The starting design was an antibody Fv directed at a bacterial transcription regulator, a PadR N-terminal domain-containing protein. Every structure and binding outcome described here was computed, and none comes from experiment.

Target sequence: MATAVPALSYTGLFVLQALERGHRFGFDIMDVTGLPSGTIYPALRRLEALALVRSDWEPNHRAREEGRPRRRYYELTPAGRRRLGEAEVRYRALGRLFARRSSS

Starting design: VH: QVQLVQSGAEVKKPGSSVKVSCKASGYTFTNYFINWVRQAPGQGLEWMGRVYIKDGRTDYAEKFKKRVTITADKSTSTAYMELSSLRSEDTAVYYCARLQLLPIPRNYWGQGTLVTVSS VL: EIVLTQSPDFQSVTPKEKVTITCSANSALKYVYWYQQKPDQSPKLWVHGTSRLASGVPSRFSGSGSGTDFTLTINSLEAEDAATYYCHHIRSHPRTFGGGTKVEIK

The predicted pose of the binder on its target:
């Protein structure tokens, strides 16, 4: 009940947001977040270890039909969706408290 | 300050190729993608492809896959888009862009390069 | 490939009037993005995450929608709002744009 759940890192939050928006490949997550591979893939690995994200290889036939190598895709788990929702509520509450400071 | 500066306008004949450059400054070039988007006169925006600068991996839209090559030169912080077998419908303004939409949007577009294909 | 269909293609609107632009997708999206483009300029991100205004965008703009149907609204058109507006998705590759809606002052 009073057990504290560790807060997501900013990187973890951004990765979950990208996944929630439908970006299933690490390459796309890097592109939309502007974060490098050395940041994104460790974050995906940690999130998967926490069962907030799951991954698998895309089916061979789809990759062959599109003329490209197989890619590892990532998806939010139900726990990941809940954790993202909690983090977003927390960020909105904090943003409201400090919204009157500066616009940069 | 992030800037993407593109090469100048070109006039080409059908069947030839064009190579547009995009010189980046103000950030660590190798850590990001460069996306290429074109716009024919009076038409909408059309995503062509992207390159991840660090390792040169590309993704191309199916429409362009057989004719487009996107490359980068890390030593000059310059990305390139080459479109071959040009046709009149390839007349367009070609943009390079660094498109960051999360968490806070940071969109940086080149000024565009007009490529005119006419006989 | 996700196809985004905008309507109308073109509007000529009296100043201070409401402008409504629609964007329909051929499959469900969680979010769309809107770009504004003026003649001879690069596109500018205008609305992100369906409803969040980009920095510097006037409050007369709003975005809404879910599923396959999304809307950009200008509740009182100003002269500087004359431009072409594009919806955009980044849910999958290829990323695609709508065909655009040109808004002019009547």
């Amino acid at each position: 009940m009073a057990t504290a759940v560790p807060a997501l890192s900013y990187t973890g939050l951004f990765v979950l947001q990208a996944l929630e928006r439908g970006h299933r490949f690490g390459f796309d997550i890097m592109d939309v977040t502007g974060l490098p591979s050395g940041t994104i893939y460790p974050a995906l690995r940690r999130l998967e270890a926490l069962a907030l994200v799951r991954s698998d290889w895309e089916p061979n036939h789809r990759a062959r039909e599109e003329g490209r190598p197989r890619r590892r895709y990532y998806e939010l788990t139900p726990a990941g969706r809940r954790r993202l929702g909690e983090a977003e509520v927390r960020y909105r509450a904090l943003g409201r408290l400090f919204a009157r400071r500066s616009s940069s | 300050q992030v800037q993407l500066v593109q090469s100048g306008a070109e006039v080409k004949k059908p069947g030839s190729s064009v190579k547009v450059s995009c010189k980046a400054s103000g950030y660590t070039f190798t850590n990001y993608f460069i996306n290429w988007v074109r716009q024919a006169p009076g038409q909408g925006l059309e995503w062509m492809g992207r390159v991840y600068i660090k390792d040169g991996r590309t993704d191309y839209a199916e429409k362009f896959k057989k004719r487009v090559t996107i490359t980068a030169d890390k030593s000059t912080s310059t990305a390139y888009m080459e479109l071959s077998s040009l046709r009149s419908e390839d007349t367009a303004v070609y943009y390079c862009a660094r498109l960051q939409l999360l968490p806070i949007p940071r969109n940086y577009w080149g000024q565009g390069t007009l490529v005119t294909v006419s006989s | 490939e996700i196809v985004l269909t905008q309507s109308p293609d073109f509007q000529s609107v009296t100043p201070k009037e409401k402008v409504t632009i629609t964007c329909s997708a051929n499959s469900a999206l969680k979010y769309v993005y809107w770009y504004q483009q003026k003649p001879d300029q690069s596109p500018k991100l205008w609305v992100h995450g369906t409803s969040r205004l980009a920095s510097g965008v006037p409050s007369r703009f709003s975005g809404s929608g879910s599923g396959t149907d999304f809307t950009l609204t200008i509740n009182s058109l100003e002269a500087e709002d004359a431009a072409t507006y594009y919806c955009h998705h980044i849910r999958s590759h290829p990323r695609t744009f709508g065909g655009g809606t040109k808004v002019e002052i009547k």

Binder residues are prefixed HC (heavy chain) or LC (light chain) and numbered sequentially along each chain; unprefixed residues belong to the target. The Fv sat over the helix bearing F27, D28, M30 and D31. HC F33 and HC Y52 packed against F27 and M30, while HC R50 formed salt bridges with D28 and D31, and LC R95 with D31. CDR-H3 hydrogen-bonded to the backbone of V32 and T33, and the light chain covered E20, R21 and H23.

## Variant 1: CDR-H3 and CDR-L3

The complex bearing HC L102A and LC R95N was predicted to be far looser than the starting one. The leucine had packed against A18, R21, V32 and T33, and the arginine had paired with D31. No reliable pose emerged, so the loss of hydrophobic bulk and of positive charge were both plausible causes.

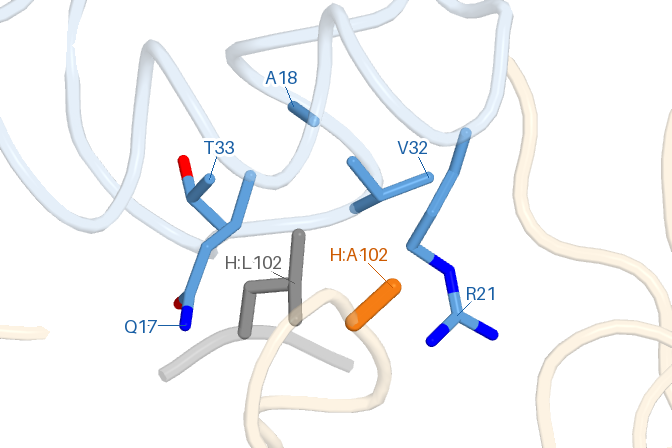
HC L102A beside Q17, A18, R21, V32 and T33, with the old side chain gray, the new one orange and target residues blue. The close-ups each come from a single predicted structure, whose polar contacts are dashed; the text counts only contacts that most of the models share.

## Variant 2: CDR-H2 and CDR-L3

Predicted binding after HC D59M and LC R91H remained comparable, and the starting design stayed the current lead. The aspartate had packed against F27, whereas methionine only grazed it. Histidine, like the arginine before it, merely skimmed the G22 loop.

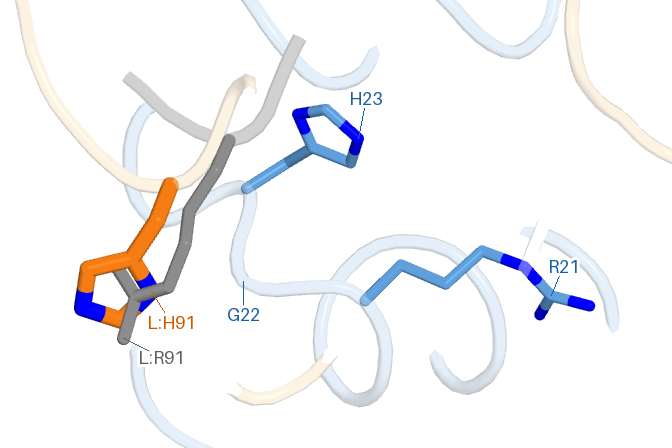
LC R91H near R21, G22 and H23.

## Variant 3: Two arginines

The variant with HC R50K and LC R91P was a stronger predicted binder and became the current lead. Lysine preserved the salt bridges to D28 and D31 and added packing against D31. Proline rested on G22 and H23, suggesting that a compact ring suited this loop better than a long, charged side chain. Either mutation could have supplied the gain.

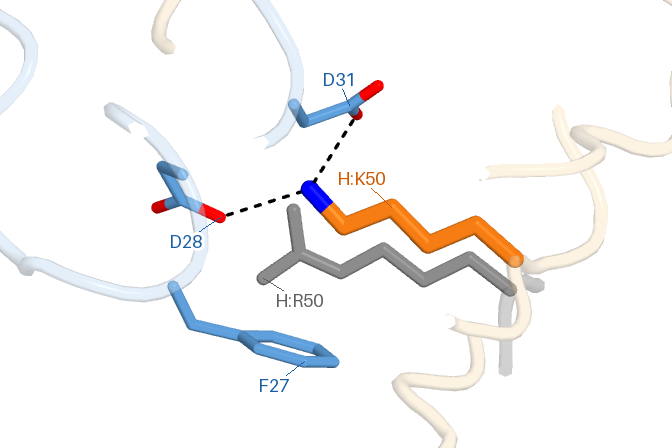
HC R50K with F27, D28 and D31.

## Variant 4: Basic light-chain residues

The LC K30V and LC R95Y form was modelled as performing worse than the current lead. Valine removed a positive charge near R81 but scarcely reached E20. Tyrosine replaced the salt bridge to D31 with a hydrogen bond, probably a poorer match for a carboxylate, and LC P91 lost its packing on H23.

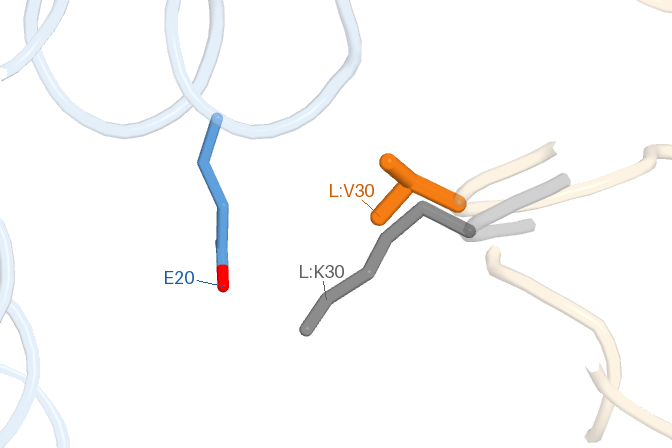
LC K30V near E20.

## Variant 5: CDR-H1 and CDR-H3

With HC N35L and HC L102G, predicted binding deteriorated sharply. HC position 35 only brushed D31 before and after. Glycine, however, gave up the leucine's packing on Q17, A18, R21 and T33 and its backbone hydrogen bond to V32. As in variant 1, this patch appeared to need a substantial side chain.

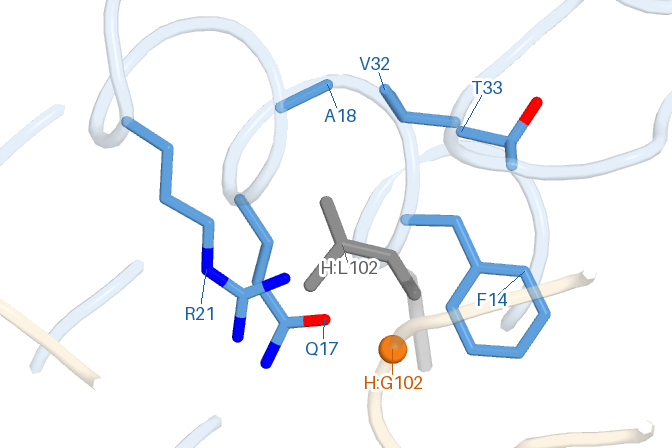
HC L102G with F14, Q17, A18, R21, V32 and T33.

## Variant 6: Two aromatic residues

The complex bearing HC F33V and LC Y31E was likely tighter, and it became the current lead. Valine still packed on F27 and D31. Glutamate gave up the tyrosine's contacts with E20 but placed an acid against R21. The smaller side chains may have allowed closer seating, since HC N35 now hydrogen-bonded to D31, and HC N31 and HC Y52 reached P36.

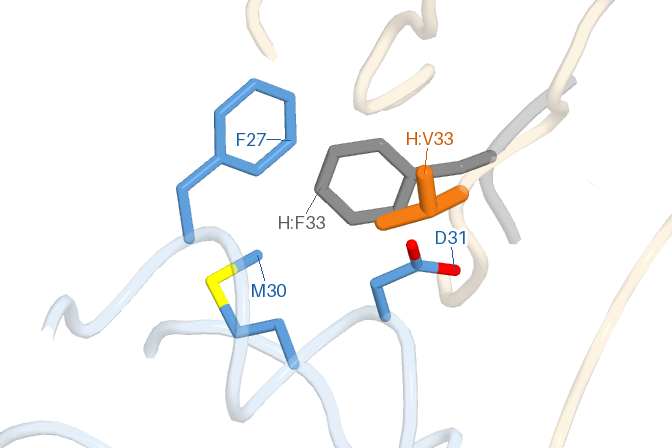
HC F33V with F27, M30 and D31.

## Variant 7: Three loops

Computed binding after HC N31Y, HC N35D, HC Q100E and LC I90V fell steeply, leaving no dependable pose. The original residues had contacted P36, D31, T33 with G34, and H23, respectively. An aspartate facing D31 would be expected to repel it, although no single mutation could be blamed.

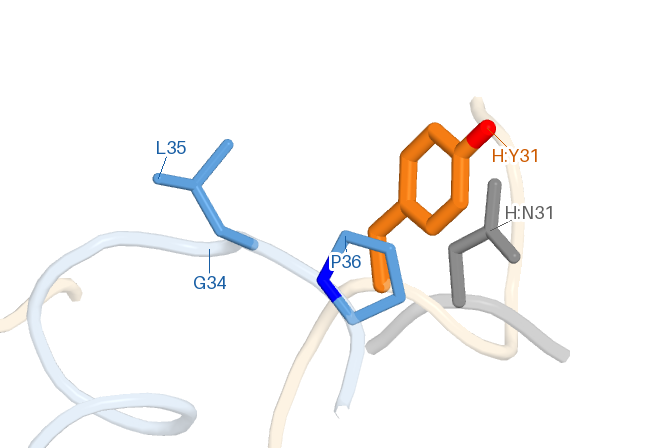
HC N31Y near G34, L35 and P36, with the variant laid onto the earlier design's pose.

## Variant 8: Neighbours in CDR-H2

The variant with HC I53L and HC K54G was predicted to bind more strongly and became the current lead. Neither new residue touched the target consistently, and the old lysine had only grazed P36. Some packing elsewhere, at G34 and R21, was lost, so the contacts did not explain the gain.

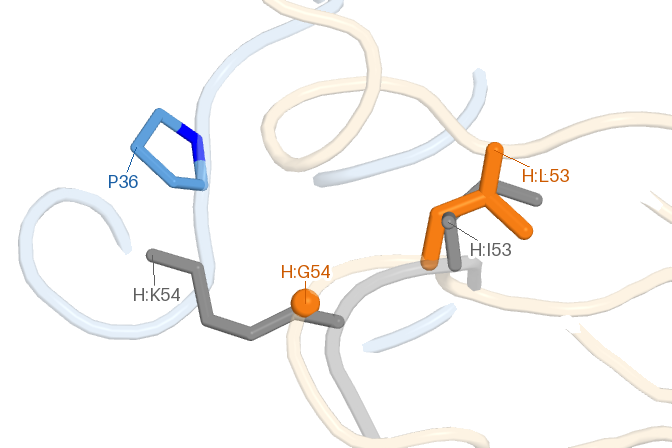
HC K54G and HC I53L near P36.

## Variant 9: CDR-L2 and CDR-L3

The LC R52K and LC S92D form performed on a par with the current lead in the predictions and was not retained. LC position 52 stayed clear of the target. Aspartate formed a salt bridge with R24 where serine had made no lasting contact, but this brought no evident net benefit.

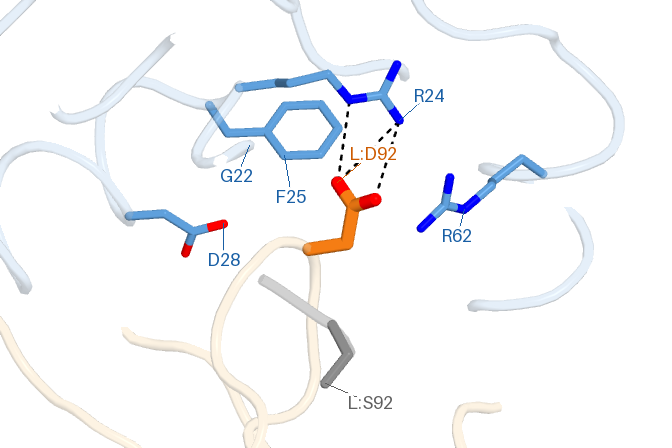
LC S92D with G22, R24, F25, D28 and R62.

## Variant 10: Within CDR-H3

With HC L99F and HC P103L, binding probably deteriorated greatly. Phenylalanine made only glancing contacts at D31 and V32, and leucine packed on F14 as proline had. The pose nevertheless shifted, and HC L102 lost its hydrogen bond to V32 and its packing on T33. Added bulk or the loss of proline's rigidity may have disturbed the loop.

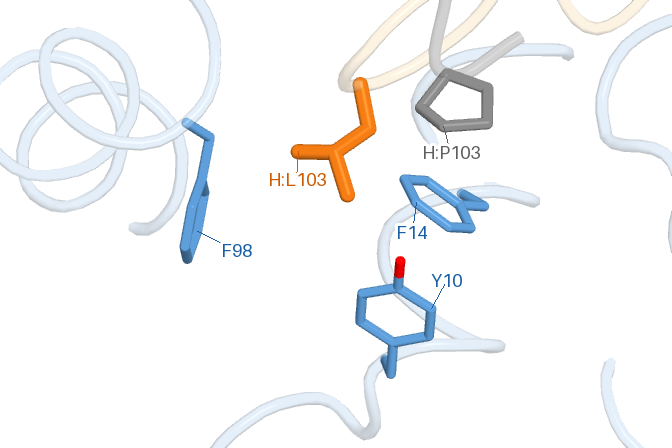
HC P103L with Y10, F14 and F98.

## Variant 11: CDR-H1 and CDR-L1

The complex bearing HC N35S and LC E31T was likely much looser than that of the current lead. Serine, apparently too short, lost the hydrogen bond to D31. Threonine could not sustain the salt bridge that glutamate had by then formed with R21. New contacts from LC Y33 to H23 did not compensate.

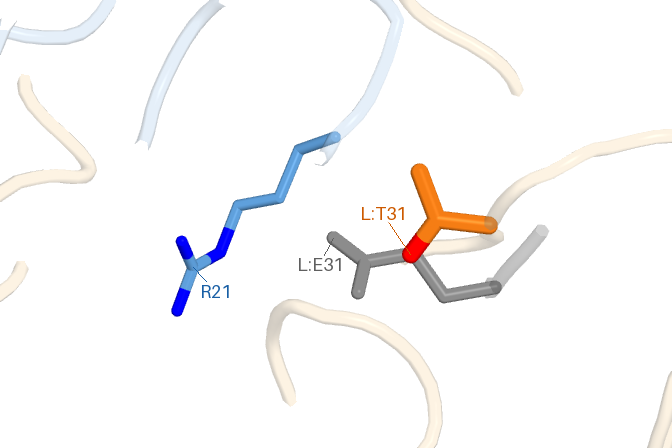
LC E31T beside R21.

## Variant 12: Both chains

Predicted binding after HC V33A, HC Y52R, LC I90V and LC P91N declined severely. Alanine no longer reached F27 or M30, and arginine kept the tyrosine's contact with F27 but not those with M30, P36 or S37. Both light-chain mutations loosened packing on the H23 loop, so the combination probably left too little surface in close contact.

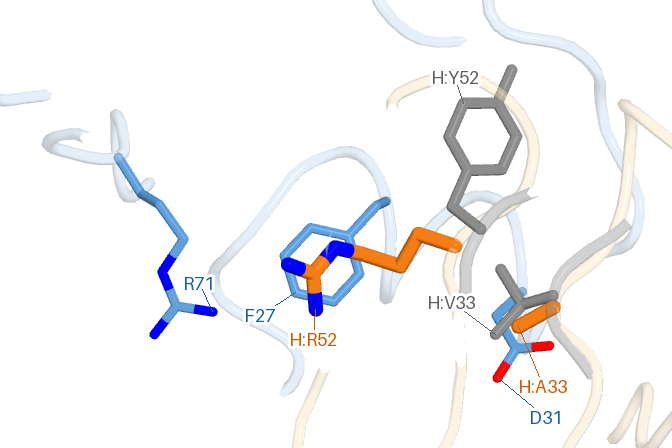
HC Y52R and HC V33A with F27, D31 and R71, the old binder laid onto the new pose.

## Variant 13: CDR-H1 and CDR-H2

The variant with HC N35Y and HC D59P was a far weaker predicted binder. Tyrosine hydrogen-bonded to both the side chain and backbone of D31, but the pose moved and HC V33 lost its packing on F27, M30 and D31. The large ring may have propped the surfaces apart. Proline barely met F27, though the same had been true of the tolerated methionine in variant 2.

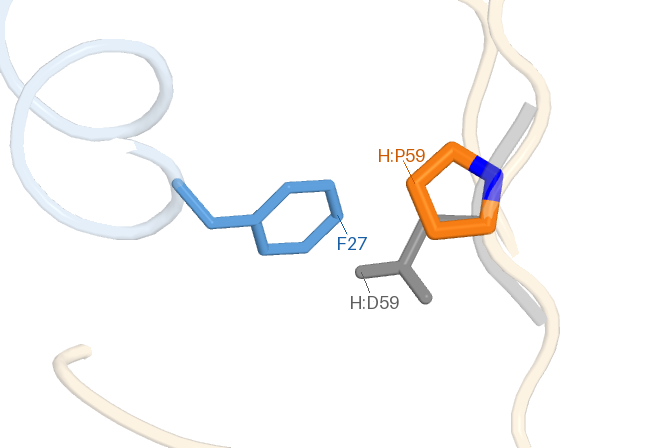
HC D59P near F27, with the old binder laid onto the new pose.

## Variant 14: Around R21

The HC L102F and LC E31K form was predicted to perform worse than the current lead. The pose changed, and neither new residue held a stable contact. Lysine put a positive charge where glutamate had paired with R21, and the rigid phenyl ring may have fitted poorly in the leucine's site beside Q17 and A18.

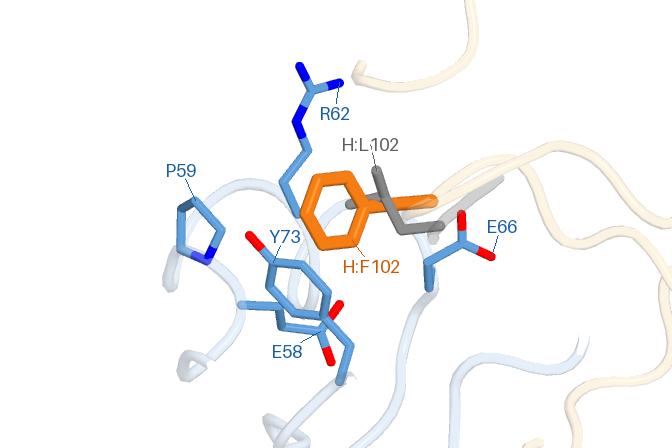
HC L102F with E58, P59, R62, E66 and Y73, the old binder laid onto the new pose.

## Variant 15: Four nonpolar or aromatic replacements

With HC V33L, HC Y52I, HC T58Y and LC E31L, predicted binding dropped markedly. The heavy-chain leucine lost F27, isoleucine lost P36 and S37, and HC position 58 remained peripheral. The light-chain leucine packed on R21 but could form no salt bridge. Nonpolar contact alone seemed unable to replace the earlier shape and polar pairing.

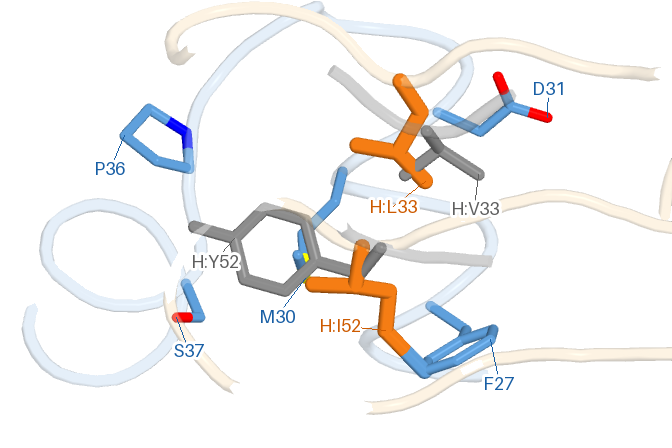
HC Y52I and HC V33L with F27, M30, D31, P36 and S37.

## Variant 16: CDR-H1, CDR-H3 and CDR-L3

The complex bearing HC F29I, HC Y32F, HC R98K and LC S92D was likely tighter, and it became the current lead. The new heavy-chain residues at most brushed G34, while the aspartate both packed against R24 and formed a salt bridge with it. That bridge had brought no net gain in variant 9, so indirect effects of the heavy-chain mutations may have contributed.

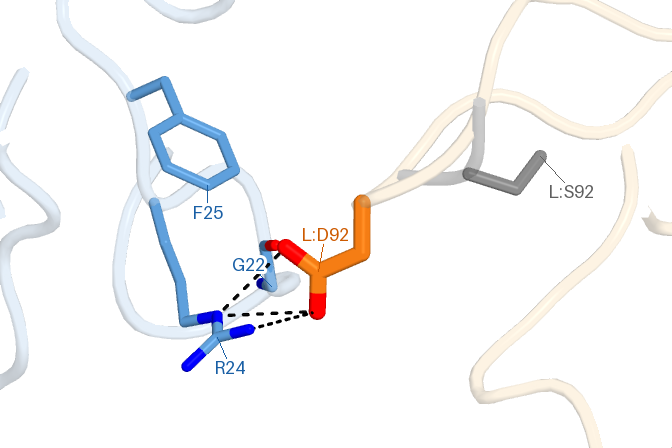
LC S92D with G22, R24 and F25.

## Variant 17: Adjacent leucines

Modelled binding after HC L101M and HC L102K remained comparable, and the current lead was kept. Both backbone hydrogen bonds to V32 survived, although side-chain packing on V32, Q17 and A18 was lost. Lysine still packed on R21, suggesting that its long, flexible chain could stand in for leucine where alanine, glycine and phenylalanine apparently could not.

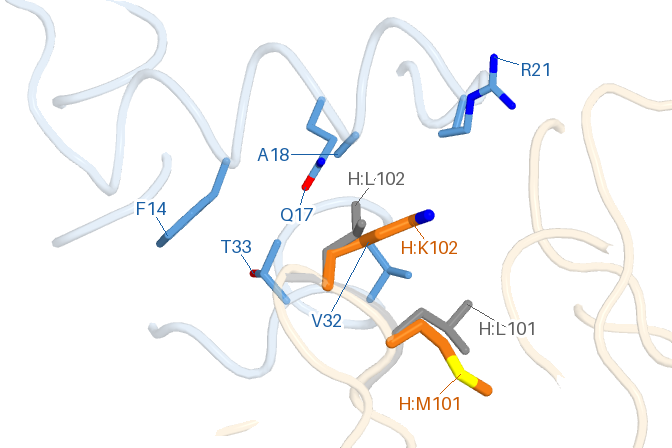
HC L102K and HC L101M with F14, Q17, A18, R21, V32 and T33.

## Variant 18: CDR-H1 and CDR-H3

The variant with HC N35F and HC P103M was a much weaker predicted binder and yielded no trustworthy pose. Phenylalanine could not reproduce the asparagine's hydrogen bond to D31, and methionine replaced the rigid proline that had rested on F14. Their separate effects were unresolved.

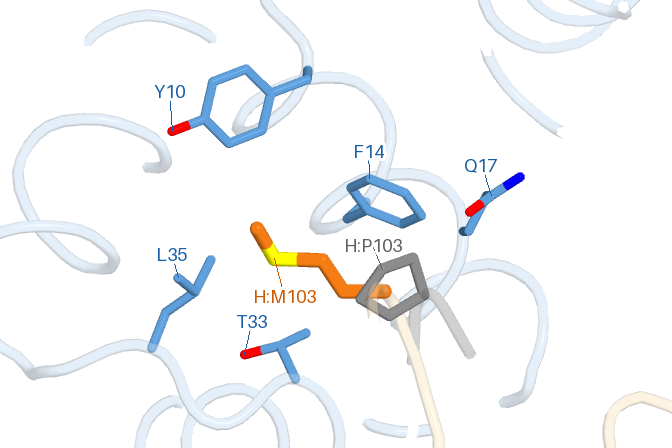
HC P103M with Y10, F14, Q17, T33 and L35.

## The final design and the target's preferences

Variant 16 was the best design overall, with a confidently modelled interface and far better predicted binding than the start. It carried HC F29I, Y32F, F33V, R50K, I53L, K54G and R98K, together with LC Y31E, R91P and S92D.

Final design: VH: QVQLVQSGAEVKKPGSSVKVSCKASGYTITNFVINWVRQAPGQGLEWMGKVYLGDGRTDYAEKFKKRVTITADKSTSTAYMELSSLRSEDTAVYYCAKLQLLPIPRNYWGQGTLVTVSS VL: EIVLTQSPDFQSVTPKEKVTITCSANSALKEVYWYQQKPDQSPKLWVHGTSRLASGVPSRFSGSGSGTDFTLTINSLEAEDAATYYCHHIPDHPRTFGGGTKVEIK

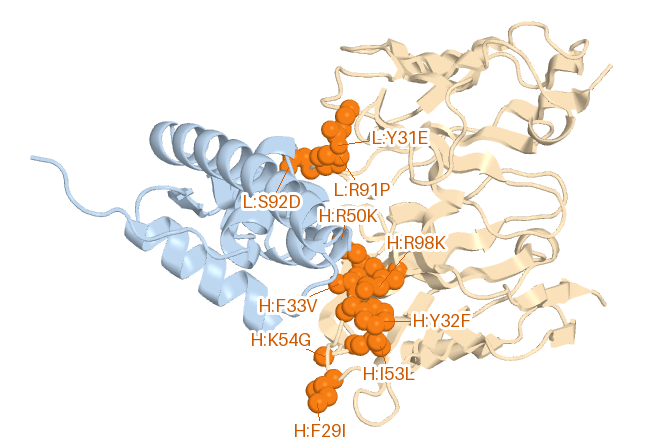
The whole final complex, with the target pale blue, the binder pale orange and side chains that differ from the start shown as orange spheres.

Because mutations always came in groups, the preference at each position remained an inference. At the centre, the predictions favored positive charges at HC 50 and LC 95 facing the acidic D28 and D31 patch, with asparagine at HC 35 hydrogen-bonding to D31. Over F27 and M30 they favored a compact valine at HC 33 and a tyrosine at HC 52 extending to P36 and S37. In CDR-H3 they favored backbone pairing with V32, leucine or a similarly long, flexible residue at HC 102, and proline at HC 103 against F14. On the light chain they favored an acid at LC 31 for R21, possibly another at LC 92 for R24, and isoleucine and proline at LC 90 and 91 against the H23 loop.

The changes to avoid, on these predictions, were replacing HC N35, HC Y52 or HC P103, placing a tiny or aromatic residue at HC 102, and removing the charges at LC 31 and LC 95 that complemented R21 and D31.